# Design review of a nanobody against a YgjP-like metallopeptidase domain

The site on this bacterial YgjP-like metallopeptidase domain-containing protein poses a mixed chemical problem. Its helices present leucine, isoleucine and aromatic side chains next to exposed backbone, so a binder has to cover a greasy surface while replacing the hydrogen bonds that the nearby peptide groups make with water.

Target sequence: MTTALRAKPVPTPLFKRRVDRWATKIGVQPKRVYVQAMRNKWASCSTAGRVYFSADLLSEPASFQDRVIAHELLHLLIPNHGALFKSFMNAYLPQGRAQRRDLACSRPGK

Starting nanobody (VHH): EVQLVESGGGVVQPGGSLRLSCVASRIGYKLLLMAWYRQTPGNQRDWLATITIDGNTQYADSVKGRFTVSRDNAKNTVYLQMNSLRPEDTALYYCRDPLYDYWGQGTLVTVSS

Backbone model:
């Protein structure tokens, strides 16, 4: 890995603390947070409340990390992408005009 | 401007119960989401429970099984039922509309023998 081509990844414990901070702010409690290799998604959430994040996300800018974290955690409370979900995302991340890859948690080329 | 108003705080013995209420001051304001927090002196506010207008709920592990959040949509009111209260539950309790970050002024709960 070359530091000239991408940001240094956030250490996993620090990333998980950021997730916990977002969980408190949104008002949810994930059962467990995992960081693991994921090729086709930035994140996913099981019906049991387990939340998964791609290890590659930890090398992305903090603003994109926040968007993915908030999006995935919010599914613990609001299961679909209706008006309430969108209103919540816009309130917490109002600078979403600039898109990094995809508004959904899917990766490009899917 | 919307003001949230908590009520139902008071003094209770350990093992006792209290029910807190939260209403919005503005006629016609819909509480789409509502969350409860508490704060002890010198500490940040701790999240406790959240409820949506559709009745979906989330609880902090520290209160799960003892506290229940509920709502009456006809009265536009959200409740926090607190059972099996402990001295460490003594705090100022706030309701919050997480969508617009409106906070109430808080209601004091004291659990003491």
């Amino acid at each position: 890995m070359t530091t000239a081509l991408r940001a240094k990844p956030v250490p996993t414990p620090l990333f998980k603390r950021r997730v916990d901070r977002w969980a408190t702010k949104i008002g949810v409690q994930p059962k467990r947070v995992y960081v693991q290799a994921m090729r086709n998604k930035w994140a996913s959430c099981s019906t049991a409340g387990r939340v998964y994040f791609s290890a590659d996300l930890l090398s992305e800018p903090a603003s994109f990390q926040d968007r993915v974290i908030a999006h995935e955690l919010l599914h613990l409370l609001i299961p679909n992408h209706g008006a309430l979900f969108k209103s919540f995302m816009n309130a917490y991340l109002p600078q979403g005009r600039a898109q990094r890859r995809d508004l959904a948690c899917s990766r490009p080329g899917k | 401007e919307v003001q949230l108003v908590e009520s139902g705080g008071g003094v209770v013995q350990p093992g006792g119960s209290l029910r807190l209420s939260c209403v919005a001051s503005r006629i016609g304001y819909k509480l789409l989401l509502m969350a409860w927090y508490r704060q002890t002196p010198g500490n940040q506010r701790d999240w406790l429970a959240t409820i949506t207008i559709d009745g979906n709920t989330q609880y902090a592990d520290s209160v799960k099984g003892r506290f229940t959040v509920s709502r009456d949509n006809a009265k536009n009111t959200v409740y926090l039922q607190m059972n099996s209260l402990r001295p460490e539950d003594t705090a100022l309790y706030y309701c919050r509309d997480p969508l617009y970050d409106y906070w109430g002024q808080g209601t004091l709960v004291t659990v003491s023998s």

All structures and binding outcomes here are a computer model's predictions, and none is measured. Residues are numbered sequentially along each chain, without an antibody numbering scheme.

At the start, binder L32 and L33 in CDR1 and P98 and L99 in CDR3 cover the region around target L84 and F88. In CDR2, binder T50, N56 and Q58 hydrogen bond to the target backbone. Each design mutates the parent, meaning the best binder so far, and its mutations carry forward only if it becomes the new parent.

Design 1. T50→F + P98→W introduces two large aromatic side chains. In the parent, T50 hydrogen bonds to the backbone of target G27 and rests against target L77, while P98 lies on target F88 and bonds through its backbone to target Y92. The pair is predicted to destabilize the complex greatly. No reliable binding geometry emerges, so the new contacts are unknown. Crowding and loss of the threonine hydroxyl are both plausible causes.

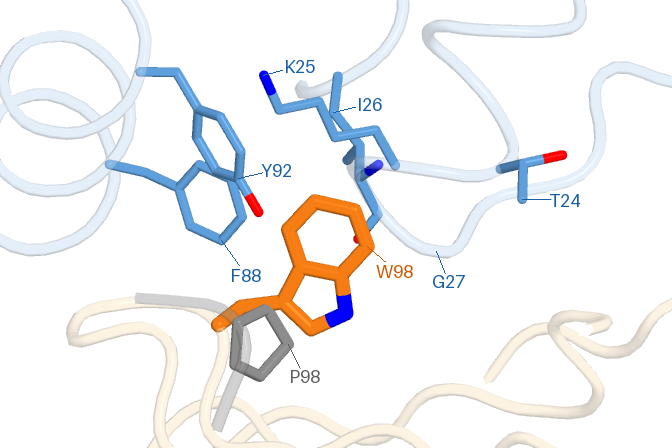
P98→W overlaid on the parent's pose near target I26, F88 and Y92, with the old side chain in gray, the new one in orange and target residues in blue. Here and below, any dashes link polar atoms that lie close in one sampled model; the text goes by what most predictions agree on, which may be fewer bonds.

Design 2. P98→T changes only the proline that meets target F88 and Y92. The design scores far below the parent and cannot be placed on the target with confidence. Threonine is more polar and restrains the backbone less, so this parent may depend on the proline ring to shape CDR3 or to cover target F88.

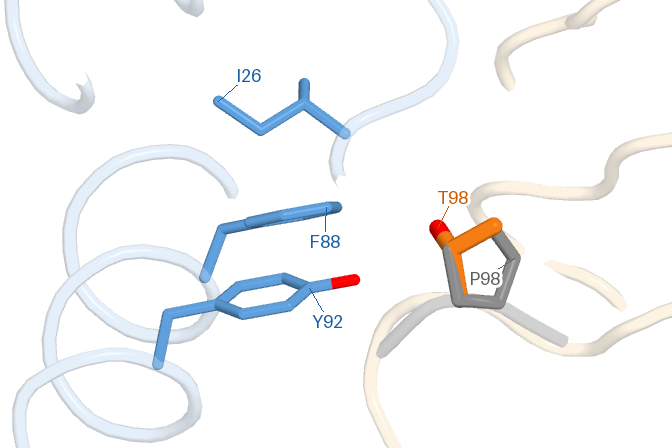
P98→T superimposed on the parent's pose, with target I26, F88 and Y92.

Design 3. L32→P + Y59→W replaces a leucine that contacts target L84 and a CDR2 tyrosine that only grazes target Q29. This is expected to be a weaker binder, and its placement is uncertain. Proline may distort CDR1, or tryptophan may fit poorly, but the two effects cannot be separated.

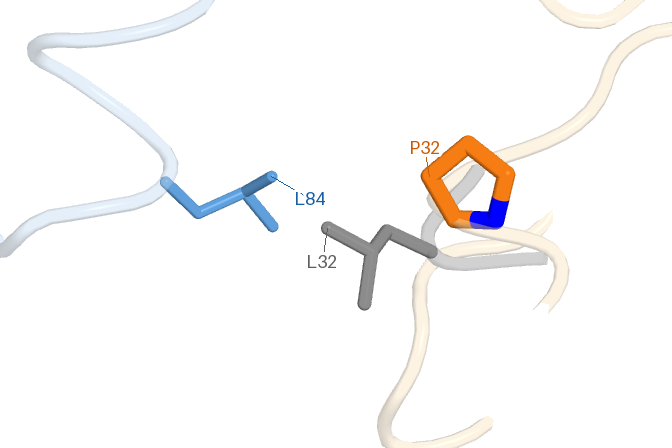
L32→P overlaid on the parent's pose beside target L84.

Design 4. N56→Y + Q58→I exchanges two CDR2 amides for more hydrophobic groups. N56 bonds to the backbone of target L77, while Q58 bonds to the backbone of target Q29 and L76 and lies against target V28, L76 and L77. The predicted effect is strongly negative, with no dependable pose. Neither replacement reproduces an amide's hydrogen bonding, which probably leaves target backbone groups without partners.

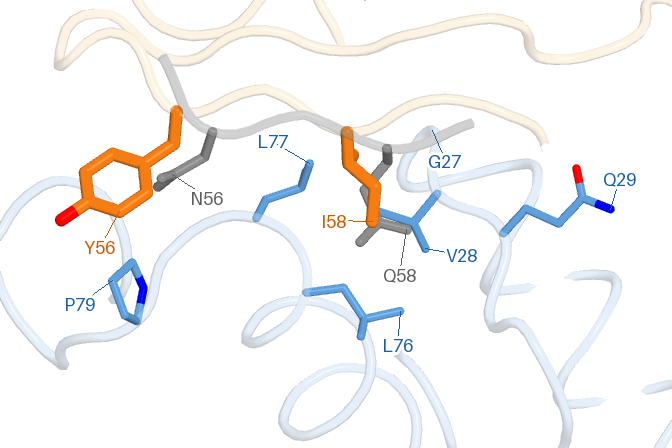
N56→Y and Q58→I near target V28, Q29, L76, L77 and P79.

Design 5. L32→E + T52→I alters the leucine on target L84 and a CDR2 threonine on target L77. The design scores above the parent and takes its place. I52 reaches both target L77 and I78, whereas E32 only brushes target L84, and binder L33 loses its contact with that residue. Isoleucine plausibly suits this aliphatic patch better than a hydroxyl does, and glutamate may be comfortable facing water, although neither is tested alone.

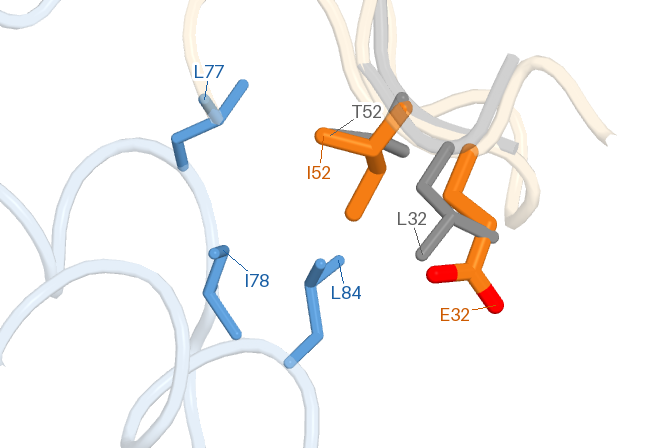
T52→I and L32→E with target L77, I78 and L84.

Design 6. L33→F + Y59→F enlarges a CDR1 residue that now contacts just target F88 and removes a hydroxyl from the ring skimming target Q29. The mutations are predicted to stabilize the complex, and both are kept. F33 spreads across target L74, L77, I78, L84 and F88, while F59 stays peripheral. Binder I52 gives up its contact with target I78, and binder Q58 its packing against target L76. Broader hydrophobic burial at position 33 is a likely explanation, though F59 may contribute.

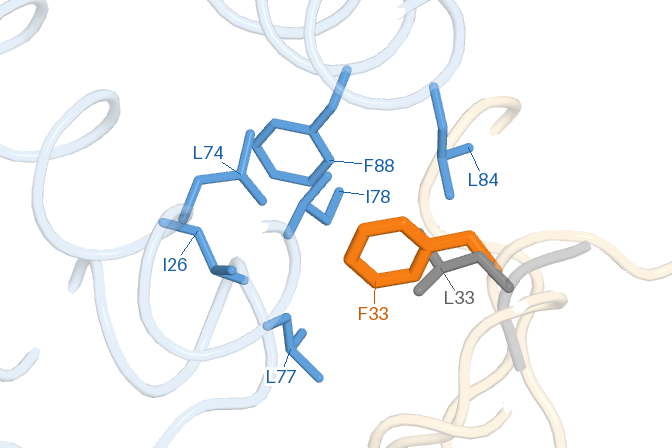
L33→F among target I26, L74, L77, I78, L84 and F88.

Design 7. P98→T is now made in a parent whose proline keeps the backbone bond to target Y92 but no longer lies on target F88. The predicted effect is positive, and this becomes the parent. T98 contacts target I26 and hydrogen bonds to its backbone and to target Y92. Binder F33 trades target I78 and L84 for I26 and Y92, binder E32 gains target F88, and binder Y37 loses its bond to the backbone of target T24. The contrast with design 2 shows that the same mutation can have opposite effects in different parents. The intervening mutations may have relieved proline of its packing role, letting a hydroxyl be useful here.

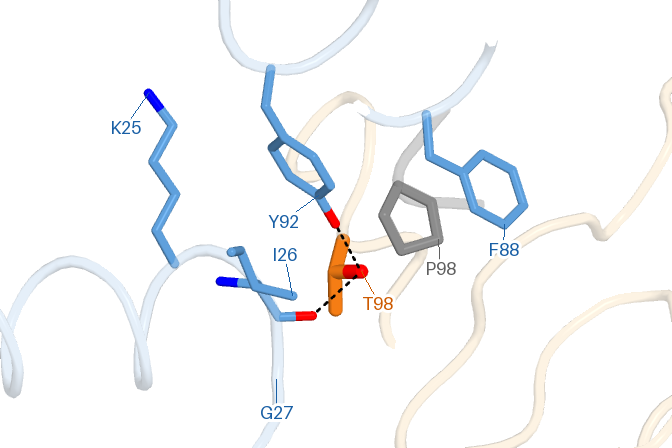
P98→T beside target K25, I26, G27, F88 and Y92.

Design 8. I53→V + D54→G trims two CDR2 residues that both lean on target L84. The result is expected to be a much weaker binder, and the model finds no convincing arrangement for it. Shorter side chains may uncover target L84, and glycine may also loosen the loop.

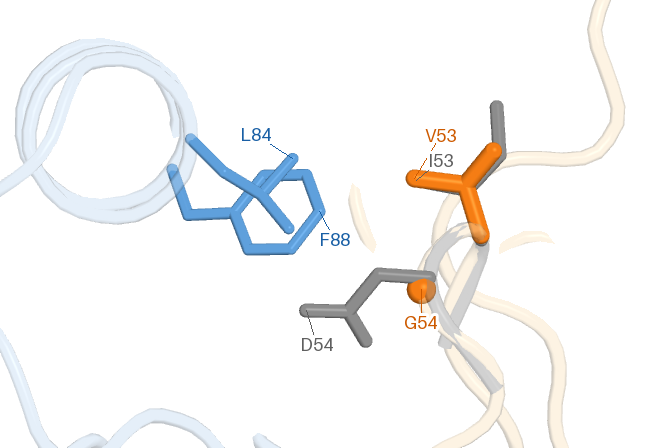
I53→V and D54→G near target L84 and F88.

Design 9. F33→A + T98→M shrinks a CDR1 side chain and lengthens one in CDR3. F33 touches target I26, L74, L77, F88 and Y92, and T98 hydrogen bonds to target Y92 and the backbone of target I26. The pair is predicted to stabilize the complex and is carried forward. A33 retains only target F88, while M98 lies against target I26 and F88 and bonds through its backbone to target Y92. Binder W47, T50 and I52 gain packing against target V28, L77 and L84, respectively. In exchange, binder E32 leaves target F88, binder I52 leaves target I78, and binder W47 loses a bond to the backbone of target G27. Flexible methionine may fill some of the room vacated by the ring, so the two mutations may work as a unit.

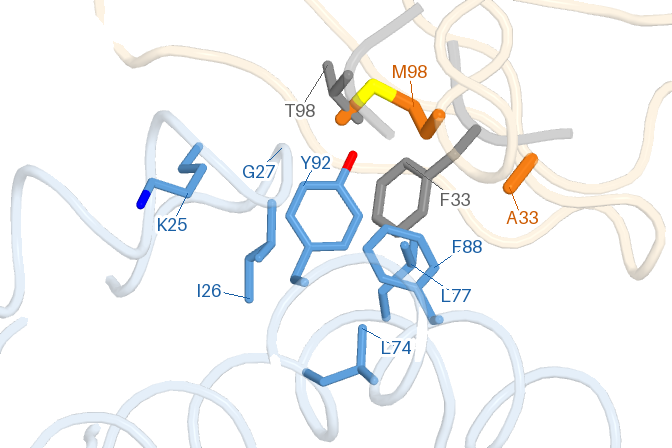
F33→A and T98→M with target I26, L74, L77, F88 and Y92.

Design 10. R96→V replaces a CDR3 arginine that, in this parent, makes only glancing contact with target K25 and Y92. The design scores far below the parent and has no trustworthy pose. Such light contacts do not explain the loss. Arginine may instead support the shape of CDR3 or contribute through its charge.

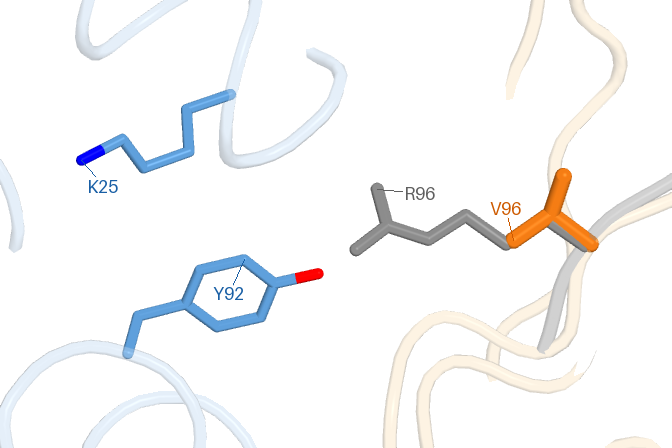
R96→V overlaid on the parent's pose near target K25 and Y92.

Design 11. I52→Y + R96→Q changes the isoleucine lying on target L77 and L84, along with the arginine near target K25 and Y92. The predicted effect is large and negative, and the binding geometry is unresolved. Tyrosine may be too bulky for its position, but design 10 suggests that losing the arginine could be enough.

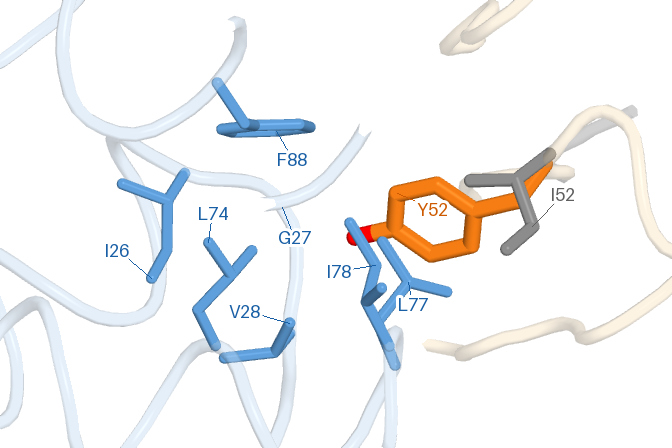
I52→Y superimposed on the parent's pose, with target I26, L74, L77, I78 and F88.

Design 12. E32→L + I52→T restores two starting residues, where E32 hardly meets target L84 and I52 contacts target L77 and L84. The reversal is predicted to destabilize the complex severely, leaving no reliable contacts to inspect. This agrees with design 5 and suggests that the E32 and I52 pair still matters after the changes around it, perhaps because isoleucine shields the target's leucines.

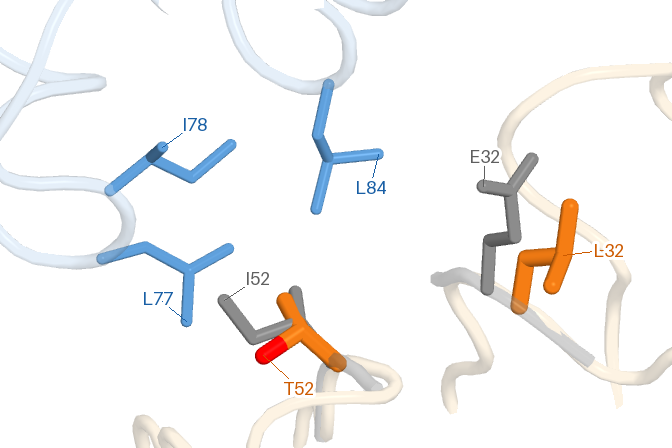
E32→L and I52→T overlaid on the parent's pose by target L77, I78 and L84.

Design 13. I52→M + L99→G swaps the branched side chain on target L77 and L84 for an unbranched one and removes the CDR3 side chain on target S87 and F88. This is expected to be a far weaker binder, and its position on the target is uncertain. Glycine probably sacrifices both packing and loop rigidity, while methionine's own effect remains unknown.

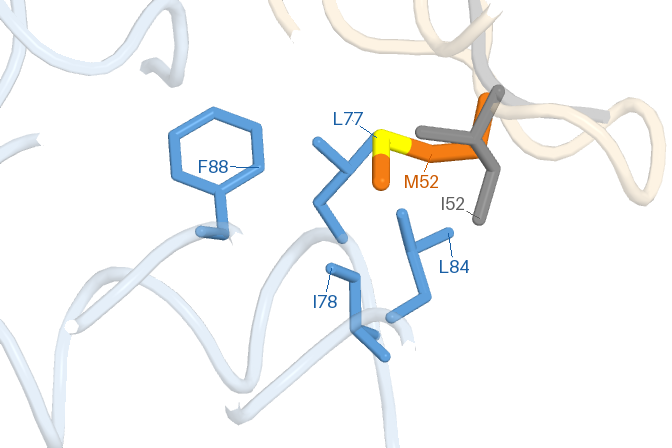
I52→M laid over the parent's pose among target L77, I78, L84 and F88.

Design 14. E32→I + Q58→Y replaces the glutamate at the edge of target L84 and the glutamine that bridges the backbone of target Q29 and L76. The design scores far below the parent, with no credible pose. A rigid phenol is unlikely to reproduce the glutamine's bridge, although removing the charge at binder position 32 may also be costly.

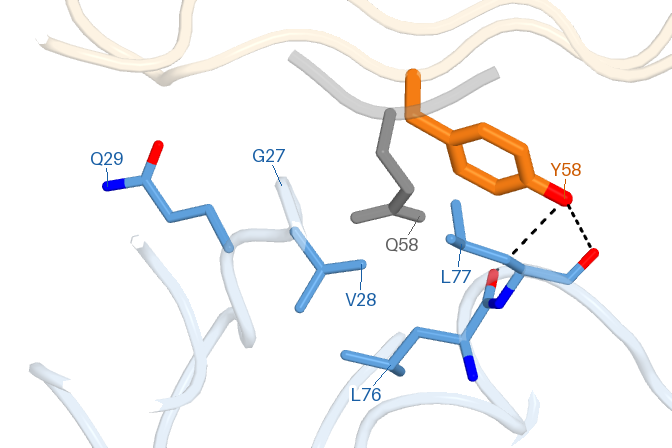
Q58→Y near target G27, V28, Q29, L76 and L77.

Design 15. Q58→N keeps the amide but shortens it by one methylene. In the parent, Q58 lies against target V28, L76 and L77 as well as bonding to the backbone of target Q29 and L76. The predicted effect is strongly negative. N58 holds on to target V28 and the bond to target Q29, but loses all its interactions with target L76 and L77. Since this is the only mutation, it points to reach: the amide apparently needs glutamine's length to join the two target segments.

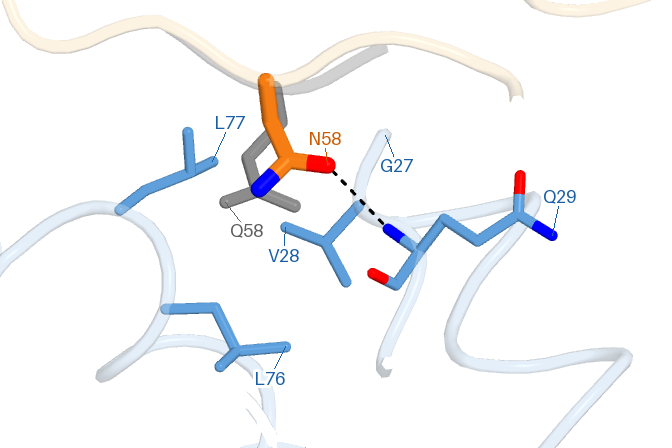
Q58→N with target G27, V28, Q29, L76 and L77.

Design 16. I53→L + R96→S changes two residues with only marginal contacts, I53 with target L84 and R96 with target K25 and Y92. The pair is predicted to destabilize the complex greatly, and no pose can be assigned with confidence. The parent's contacts offer little explanation, but serine joins valine and glutamine in suggesting that the arginine is hard to replace.

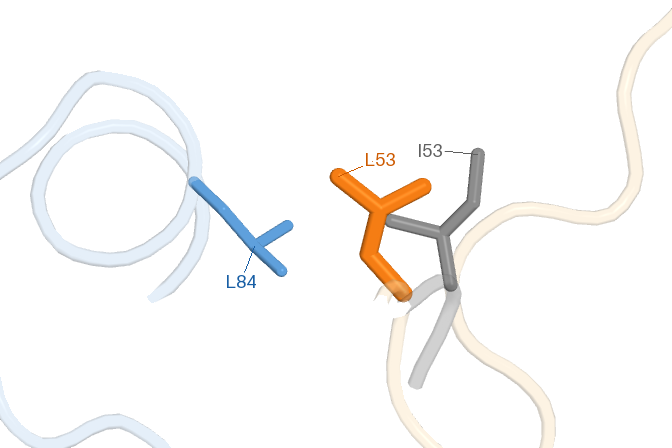
I53→L overlaid on the parent's pose next to target L84.

Design 17. A33→F + Q58→Y puts aromatic rings in place of the alanine on target F88 and the glutamine spanning target Q29 and L76. The design is expected to be a much weaker binder, and its geometry is again uncertain. It shares Y58 with design 14, so loss of the bridge is a likely cause. F33, accepted in design 6, may also compete for space now that binder M98 is present.

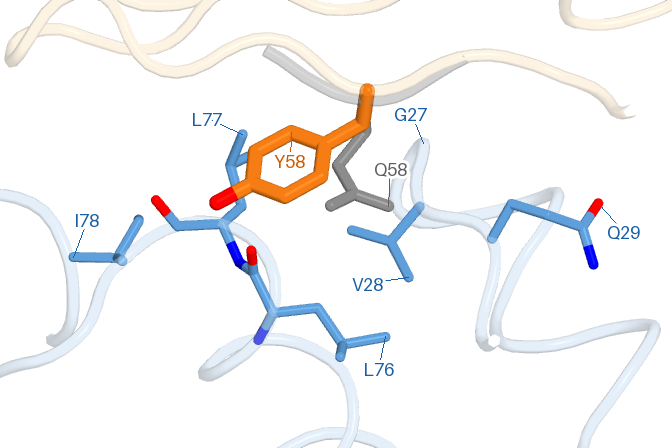
Q58→Y superimposed on the parent's pose near target V28, Q29, L76, L77 and I78.

Design 18. L99→F enlarges the CDR3 leucine resting on target S87 and F88. The design scores far below the parent. Yet F99 keeps both contacts and adds target L84, and binder R96 gains hydrogen bonds to target Y92 and the backbone of target K25. These contacts do not account for the outcome. The ring may impose strain, and touching more of the target is no guarantee of a better prediction.

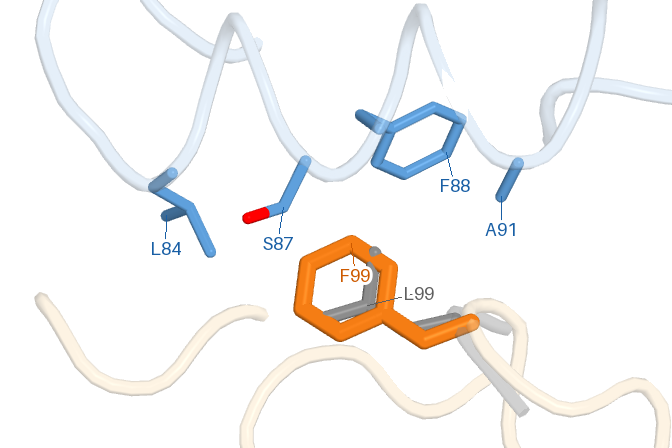
L99→F beside target L84, S87, F88 and A91.

The best design overall is design 9, which has a confidently modelled interface and is expected to be a much stronger binder than the starting nanobody. Relative to the start it carries L32→E + L33→A + T52→I + Y59→F + P98→M.

Final sequence: EVQLVESGGGVVQPGGSLRLSCVASRIGYKLEAMAWYRQTPGNQRDWLATIIIDGNTQFADSVKGRFTVSRDNAKNTVYLQMNSLRPEDTALYYCRDMLYDYWGQGTLVTVSS

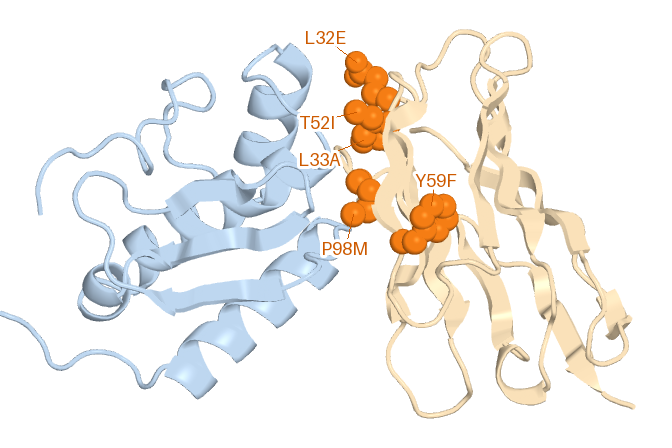
The whole final complex, with the target in pale blue, the binder in pale orange and the side chains that differ from the start as orange spheres.

Against this target, the predictions favor precisely placed polar groups along the exposed backbone. Binder Q58 is the clearest case, with an amide long enough to link target Q29 and L76. Binder T50 and N56 add bonds to the backbone of target G27 and L77, though neither is tested alone. The binder's framework residues W47 and D61, never varied, cover the target loop around Q29.

On the hydrophobic face, the predictions favor moderately sized nonpolar side chains: binder I52 on target L77 and L84, binder M98 on target I26 and F88, and binder L99 on target S87 and F88. M98 is supported in combination with a small A33, and I52 in combination with E32, so each pair is best kept together. Arginine is also favored at binder position 96 despite its sparse contacts.

The predictions argue against shortening or replacing binder Q58, removing R96, enlarging L99 to phenylalanine, or trimming I53 and D54 together. Aromatic replacements at binder positions 50, 52, 56, 58 and 98 appear only in designs that score far below their parents, although always alongside another mutation. The preference at position 98 depends on the rest of the binder, so it deserves a fresh test whenever its neighbors change.